Side-chain changes in an antibody Fv against an S4 domain protein

Target, the RNA-binding S4 domain-containing protein from Actinomycetes: MSESVRVDAWLWAVRVYKTRSAATTACRAGHVRIGGDKAKAAQPVRIGDEVRIRIAGFDRILIVRQLLVKRVGAPLAALAAE

Starting Fv, numbered sequentially along each chain: VH: QVQLVQSGAEVKKPGSSVKVSCKASGGSISKSFISWVRQAPGQGLEWMGWIVADLDFINYAQKFQGRVIITADESSNTAYMELNSLKSEDTAVYYCAKDLNQDFDYSSDDENLVLGIWGQGTMVTVSS VL: DIVLTQTPLSLPVSLGDQASISCRSSQSLLYSNGNTYLHWYLQKPGQSPKLLIYKVSNRASGVPDRFSGSGSGTDFTLKISRVEAEDLGVYFCSQGPIVYPLTFGAGTKLELK

Computed backbone of the complex, before any changes:
Amino acid sequence: MSESVRVDAWLWAVRVYKTRSAATTACRAGHVRIGGDKAKAAQPVRIGDEVRIRIAGFDRILIVRQLLVKRVGAPLAALAAE
Amino acid sequence: QVQLVQSGAEVKKPGSSVKVSCKASGGSISKSFISWVRQAPGQGLEWMGWIVADLDFINYAQKFQGRVIITADESSNTAYMELNSLKSEDTAVYYCAKDLNQDFDYSSDDENLVLGIWGQGTMVTVSS
Amino acid sequence: DIVLTQTPLSLPVSLGDQASISCRSSQSLLYSNGNTYLHWYLQKPGQSPKLLIYKVSNRASGVPDRFSGSGSGTDFTLKISRVEAEDLGVYFCSQGPIVYPLTFGAGTKLELK
Repeated sequence: MSESVRVDAWLWAVRVYKTRSAATTACRAGHVRIGGDKAKAAQPVRIGDEVRIRIAGFDRILIVRQLLVKRVGAPLAALAAE
Repeated sequence: QVQLVQSGAEVKKPGSSVKVSCKASGGSISKSFISWVRQAPGQGLEWMGWIVADLDFINYAQKFQGRVIITADESSNTAYMELNSLKSEDTAVYYCAKDLNQDFDYSSDDENLVLGIWGQGTMVTVSS
Repeated sequence: DIVLTQTPLSLPVSLGDQASISCRSSQSLLYSNGNTYLHWYLQKPGQSPKLLIYKVSNRASGVPDRFSGSGSGTDFTLKISRVEAEDLGVYFCSQGPIVYPLTFGAGTKLELK
């Protein structure tokens, strides 16, 4: 059982970004924060982590509820990211 | 065509645990929702949770959170439900059930989680 | 939790009768993806539940066309056009997924007069 996944993969898996590349770019651009710090694209997230995302001038805060490395539809994404 | 065969009936004492198995044949459980539902004698149906083995994604009903453990073993094509700290009110028939799809498309926005195929049920009796 | 209220709880019939069972949901089951997740099951005595109808009106494989489902929003109906002996048992409506937990109605017992 994996204990963590890359934040860029996870954001893509839960549908915050449409592509892996978009998620990676957002991390590098400083739009993704974990624990108040800029997240590197490869930075691991674990269940219970808070991920803050700046999109279109708004902050979105997600709690990691499931670790995913495969992209899921909106209903499963809503269960995996609160 | 998929069939689900469950382990046999069990008689348990209060405070103990039970682990019920649900073995699938005729199709893989890996990309399926395998749900657990129980029915106390003369009562209605109560959903306990599901697992999608391929994703290692488990969703528990809040009522059972902390007492139920749902797992799957893809190599044996078997799902398991373990219920801990048994009480007399846990006496019920426990069913596993699978969604209708042969391989569920978990990238779909239509989460068609309907309990299309049911195991035969496992009676668990909790008594002193 | 979404509460499903079935009426009647007991439905005595003669063979050949038309039967109608109601299920009312405590909130709309129509979701933003355009789907309505209301299902019907039959449980015959001593058997597992068996899926009859999914997403309001879709008959499961092998279910005779004398069974039909209808409704929208919060109000749903299962109809049996001509009751046969193998139709006797307890009918449950159910909702899910999207809103969790998945829930069931209390059941309607279809039985001979």

All structures and effects on binding were computed rather than measured, with each outcome reflecting how a structure prediction model judged the interface.

1. The first candidate was heavy F33Y/L55S/Y106L. Heavy F33 had rested on target L76, heavy L55 lay against target L68 and K70, and heavy Y106 shared a backbone hydrogen bond with target G73. The changes were expected to reduce affinity greatly relative to the starting design, which remained the running best. No reliable binding pose emerged. Serine may have removed useful nonpolar surface, but its effect was not isolated.

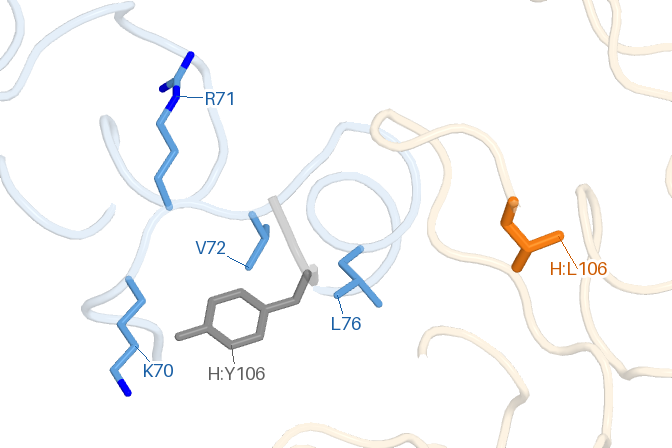
Heavy Y106L overlaid on the earlier pose near target K70, R71, V72 and L76, with the old side chain gray, the new one orange and target residues blue. The close-ups each come from a single predicted structure, whose polar contacts are dashed; only those that persist from model to model count as bonds in the text.

2. Heavy F33S/F57Y/Y106L altered the residues touching target L76 and G73, along with heavy F57, whose ring spanned target Q66, L68, L76, L79 and A80. A large reduction in affinity was predicted. The Fv could not be placed with confidence, perhaps because the added hydroxyls suited the leucine-rich patch poorly.

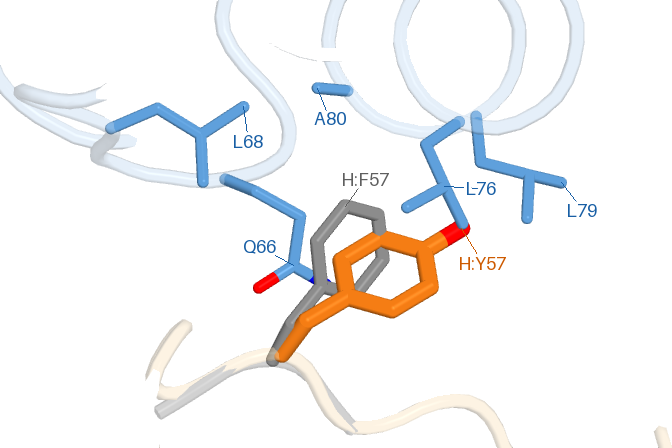
Heavy F57Y overlaid on the earlier pose beside target Q66, L68, L76, L79 and A80.

3. Heavy F57M/S107N/E111Y replaced that same ring, a serine grazing target R71, V72 and G73, and a glutamate against target P75. Affinity was expected to stay about level, and the changes were not kept. Heavy M57 held the ring's contacts except target A80, heavy N107 added a faint touch on target R15, and heavy Y111 met target P75 and L76, hydrogen bonding to the latter's backbone. Methionine may have been an adequate hydrophobic substitute, or gains and losses may have cancelled.

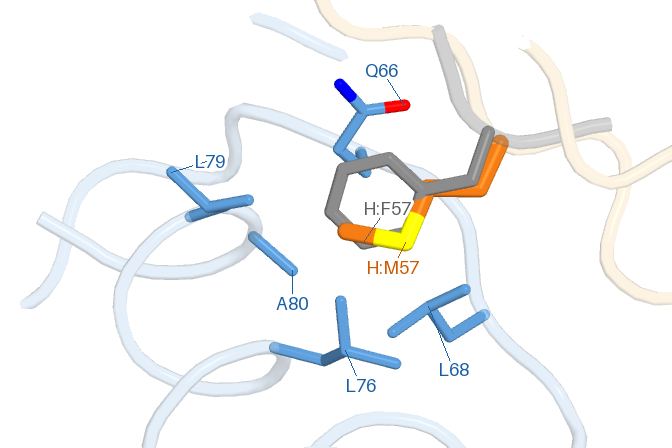
Heavy F57M with target Q66, L68, L76, L79 and A80.

4. Heavy F57Y/D109P came with light Y100R. Heavy F57 had covered the leucine patch, heavy D109 hydrogen bonded to the target A74 backbone, and light Y100 leaned on target L79. This candidate was expected to reduce affinity. Heavy Y57 bonded to the backbones of target L76 and A80 but left L79, which light R100 only grazed. Heavy P109 met target R15 and made a backbone bond to A74. Among other shifts, heavy F33 lost target L76, and the backbone bond to target Q66 passed from heavy I58 to heavy D56. The new hydrogen bonds apparently did not repay the rearranged packing.

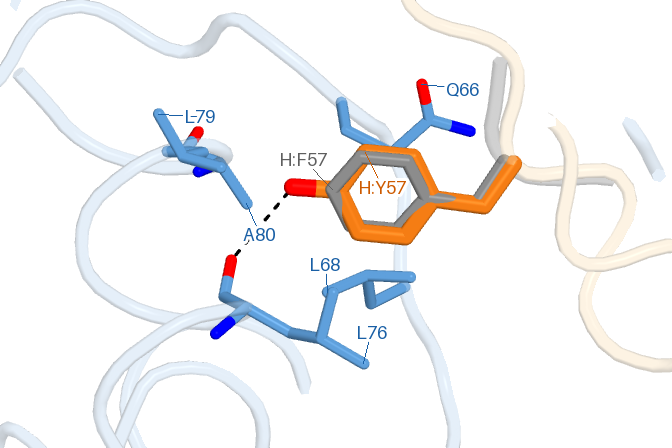
Heavy F57Y with target Q66, L68, L76, L79 and A80.

5. Heavy F33L/N59D changed a ring on target L76 and an asparagine just reaching target L79. Predicted affinity fell, and the pose became uncertain. Losing the ring or placing a charge near a leucine could each have contributed.

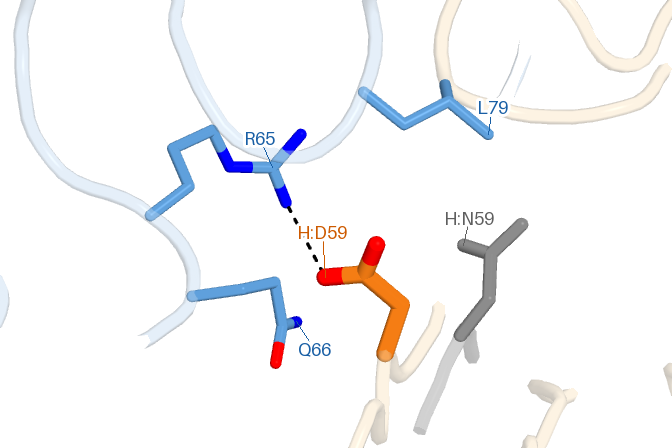
Heavy N59D near target R65, Q66 and L79.

6. Heavy L55M/F57V/S108H replaced both hydrophobic residues on target L68, plus a serine brushing target G73 and P75. The combination was expected to reduce affinity. No dependable pose was found; valine was possibly too short to cover the surface that phenylalanine had spanned.

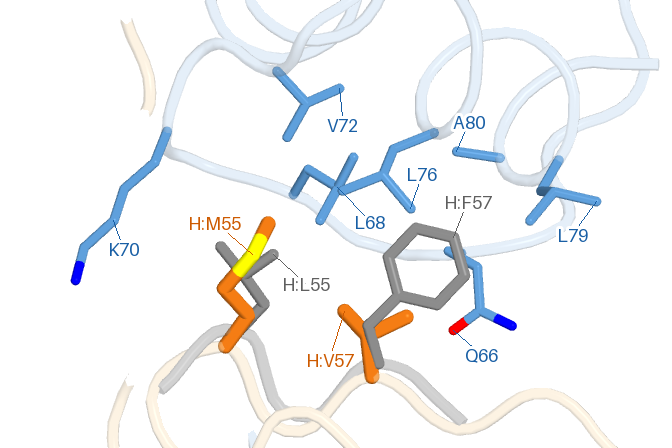
Heavy L55M/F57V overlaid on the earlier pose near target Q66, L68, K70, L76 and L79.

7. Heavy L55V/S108Y changed the leucine against target L68 and K70 and the serine skimming target G73 and P75. Expected affinity dropped sharply, leaving no trustworthy contacts to inspect. Valine's shorter reach or tyrosine's bulk might have spoiled the fit.

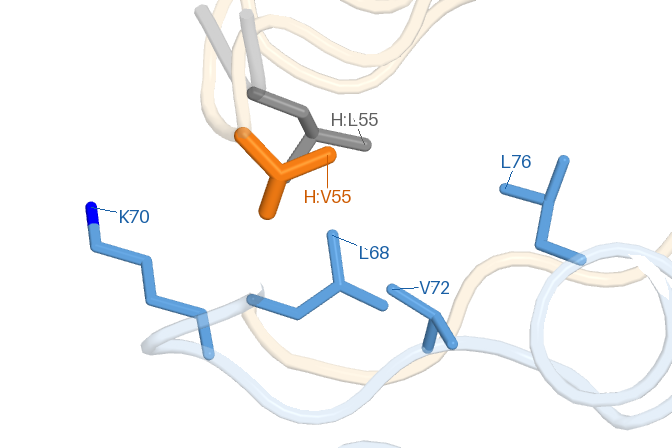
Heavy L55V with target L68, K70, V72 and L76.

8. Heavy D54E/L55F lengthened an aspartate salt-bridged to target K70 and enlarged the neighboring leucine on target L68 and K70. The pair was expected to reduce affinity severely. The complex had no well-defined pose. Since glutamate preserved the charge, a poorly fitting ring seemed the likelier cause.

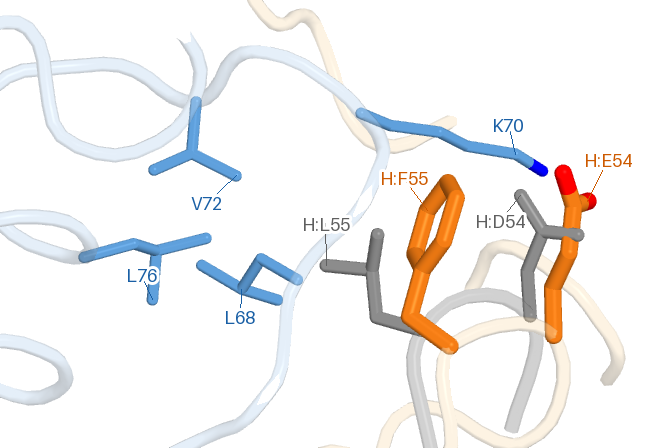
Heavy D54E/L55F overlaid on the earlier pose near target L68, K70, V72 and L76.

9. Heavy L55G/F57H/Y106R replaced the two residues sharing target L68 and the tyrosine backbone-bonded to target G73. A steep loss of affinity was predicted, with no confident placement. Glycine and histidine probably weakened the hydrophobic cover, and arginine may have been repelled by target K70 and R71.

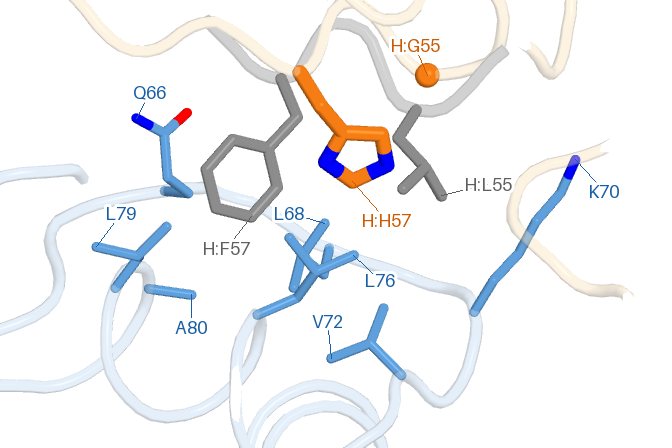
Heavy L55G/F57H overlaid on the earlier pose near target Q66, L68, K70, L76 and L79.

10. Heavy D54S and light Y100F changed the salt-bridge partner of target K70 and the ring on target L79. Together they were expected to reduce affinity. Heavy S54 only brushed target K70, and light F100 made no lasting contact. Heavy F104 took over target L76 from heavy F33, while heavy E111 left target P75. Losing the charge pair was one plausible cost.

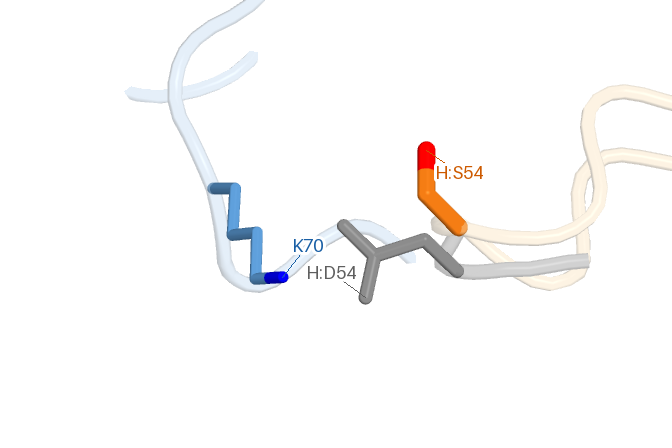
Heavy D54S beside target K70.

11. Heavy V52I/D54E/F104Y was again made on the starting design, where only heavy D54 of the three had a steady contact, its salt bridge to target K70. This candidate was expected to enhance affinity and became the running best. Heavy E54 kept the bridge, heavy I52 settled against target L76, and heavy Y104 lightly touched the same leucine. Isoleucine's extra carbon may have filled a gap, though no single change could be credited.

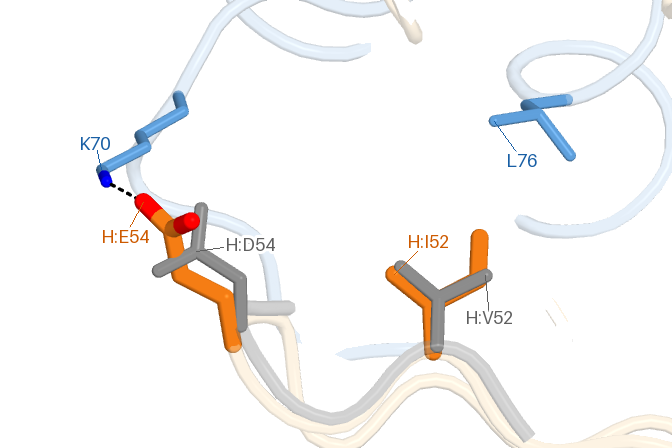
Heavy V52I/D54E with target K70 and L76.

12. Next came heavy L55E/Y106F/S107I. Heavy L55 lay on target L68 and K70, heavy Y106 now touched target K70 besides bonding to G73, and heavy S107 skimmed target R71 through G73. Predicted affinity was far below the running best, and no reliable pose remained. A carboxylate beside target L68 may have been costly despite the nearby lysine.

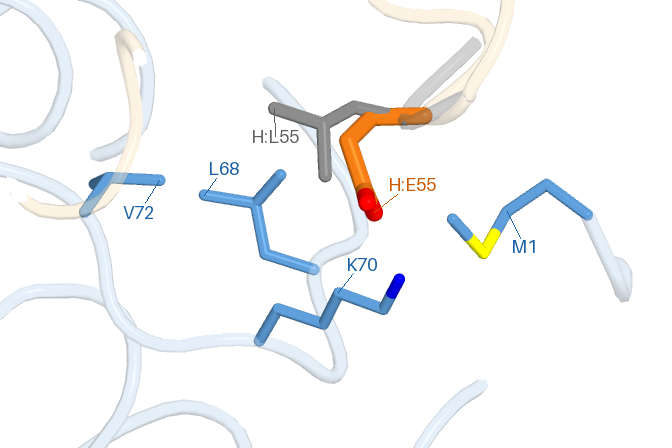
Heavy L55E overlaid on the earlier pose near target M1, L68, K70 and V72.

13. Heavy D56W/S107Q/D109W replaced an aspartate on target M1, the serine near target R71 through G73, and the aspartate bonded to the target A74 backbone. These changes were expected to reduce affinity greatly. The binding pose was unresolved; two tryptophans may have crowded the interface.

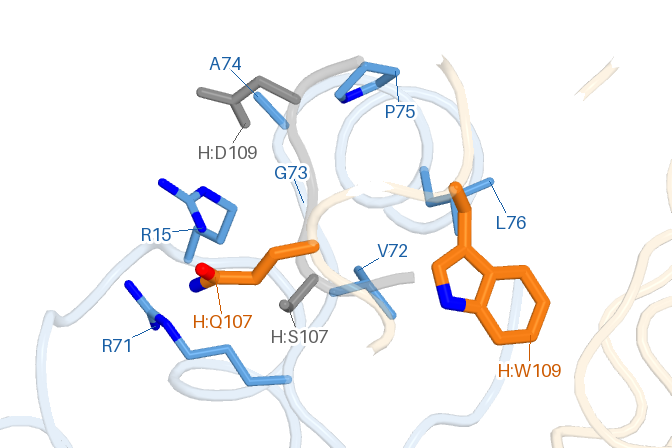
Heavy S107Q/D109W overlaid on the earlier pose near target R15 and R71 through L76.

14. Heavy D56N/I58T was combined with light Y100D. Heavy D56 had touched target M1, heavy I58 made a backbone hydrogen bond to target Q66, and light Y100 rested on target L79. Enhanced affinity was predicted, and all three changes joined the running best. Heavy N56 now grazed target Q66, and heavy T58 kept the backbone bond. Light D100 had no stable contact, light V99 gained target P75, and heavy F33 and W50 lost target L76. These contacts did not clearly explain the gain.

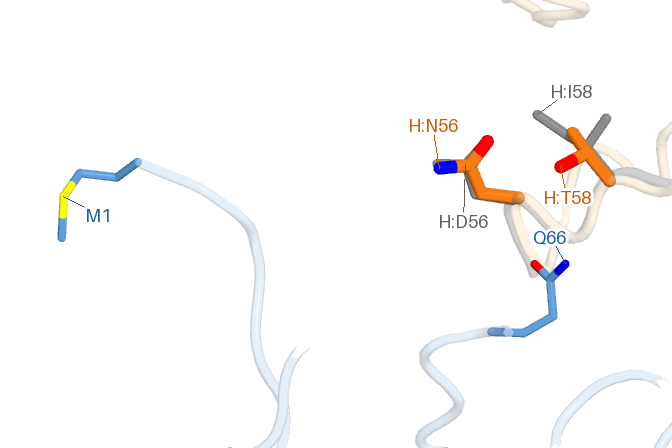
Heavy D56N/I58T with target M1 and Q66.

15. Heavy I52L/Y104R changed two residues at target L76, the first packed against it and the second only brushing it. The pair was expected to enhance affinity and was carried forward. Heavy L52 scarcely reached target L76, and heavy R104 had no steady contact. However, heavy F33 regained target L76, heavy Y106 gained target V72, and heavy D109 gained target P75. The benefit was perhaps indirect, letting neighboring residues settle closer.

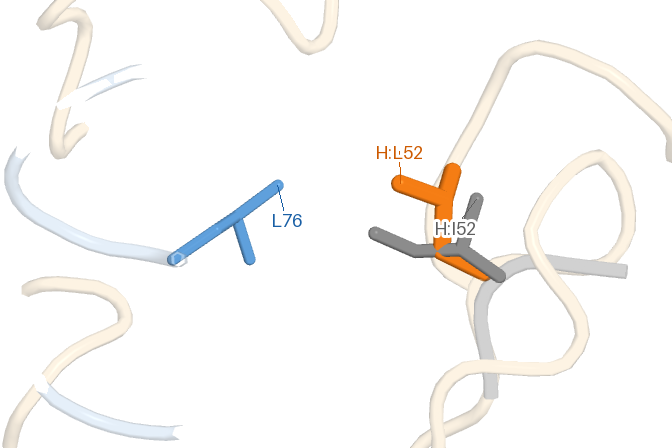
Heavy I52L beside target L76.

Candidate 15 was the best overall, carrying heavy V52L/D54E/D56N/I58T/F104R and light Y100D. Its interface was confidently modelled, and its changes were expected to enhance affinity greatly over the start.

Final Fv: VH: QVQLVQSGAEVKKPGSSVKVSCKASGGSISKSFISWVRQAPGQGLEWMGWILAELNFTNYAQKFQGRVIITADESSNTAYMELNSLKSEDTAVYYCAKDLNQDRDYSSDDENLVLGIWGQGTMVTVSS VL: DIVLTQTPLSLPVSLGDQASISCRSSQSLLYSNGNTYLHWYLQKPGQSPKLLIYKVSNRASGVPDRFSGSGSGTDFTLKISRVEAEDLGVYFCSQGPIVDPLTFGAGTKLELK

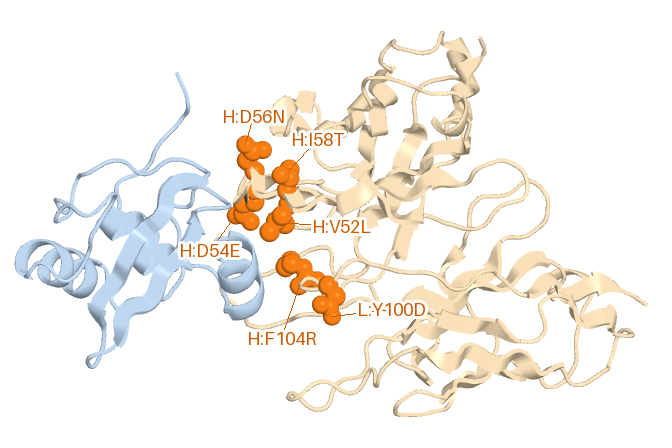
The final complex, with the target pale blue, the binder pale orange and side chains that differ from the start as orange spheres.

The predictions favored hydrophobic cover over target L68, L76, L79 and A80, supplied by leucine at heavy 55 and aromatic rings at heavy 33, 50 and 57. Methionine at heavy 57 was tolerated in one combination. Alongside this patch, heavy Y106 lay along target K70 through V72 and bonded backbone to backbone with G73, heavy D109 bonded to the target A74 backbone, and heavy T58 held the backbone bond to target Q66. Heavy D109 and E111 and light I98 and V99 surrounded target P75.

The predicted gains came from grouped changes around this core, at heavy 52, 54, 56, 58 and 104 and light 100. They kept an aliphatic residue at heavy 52 and an acid at heavy 54, although the salt bridge to target K70 was not among the final contacts. Heavy 104 and light 100 accepted charged side chains and needed no steady contact. The predictions argued against replacing heavy F33, L55 or Y106, or placing bulky rings at heavy 108 or 109. Every such candidate lost its confident pose, though each also carried other changes.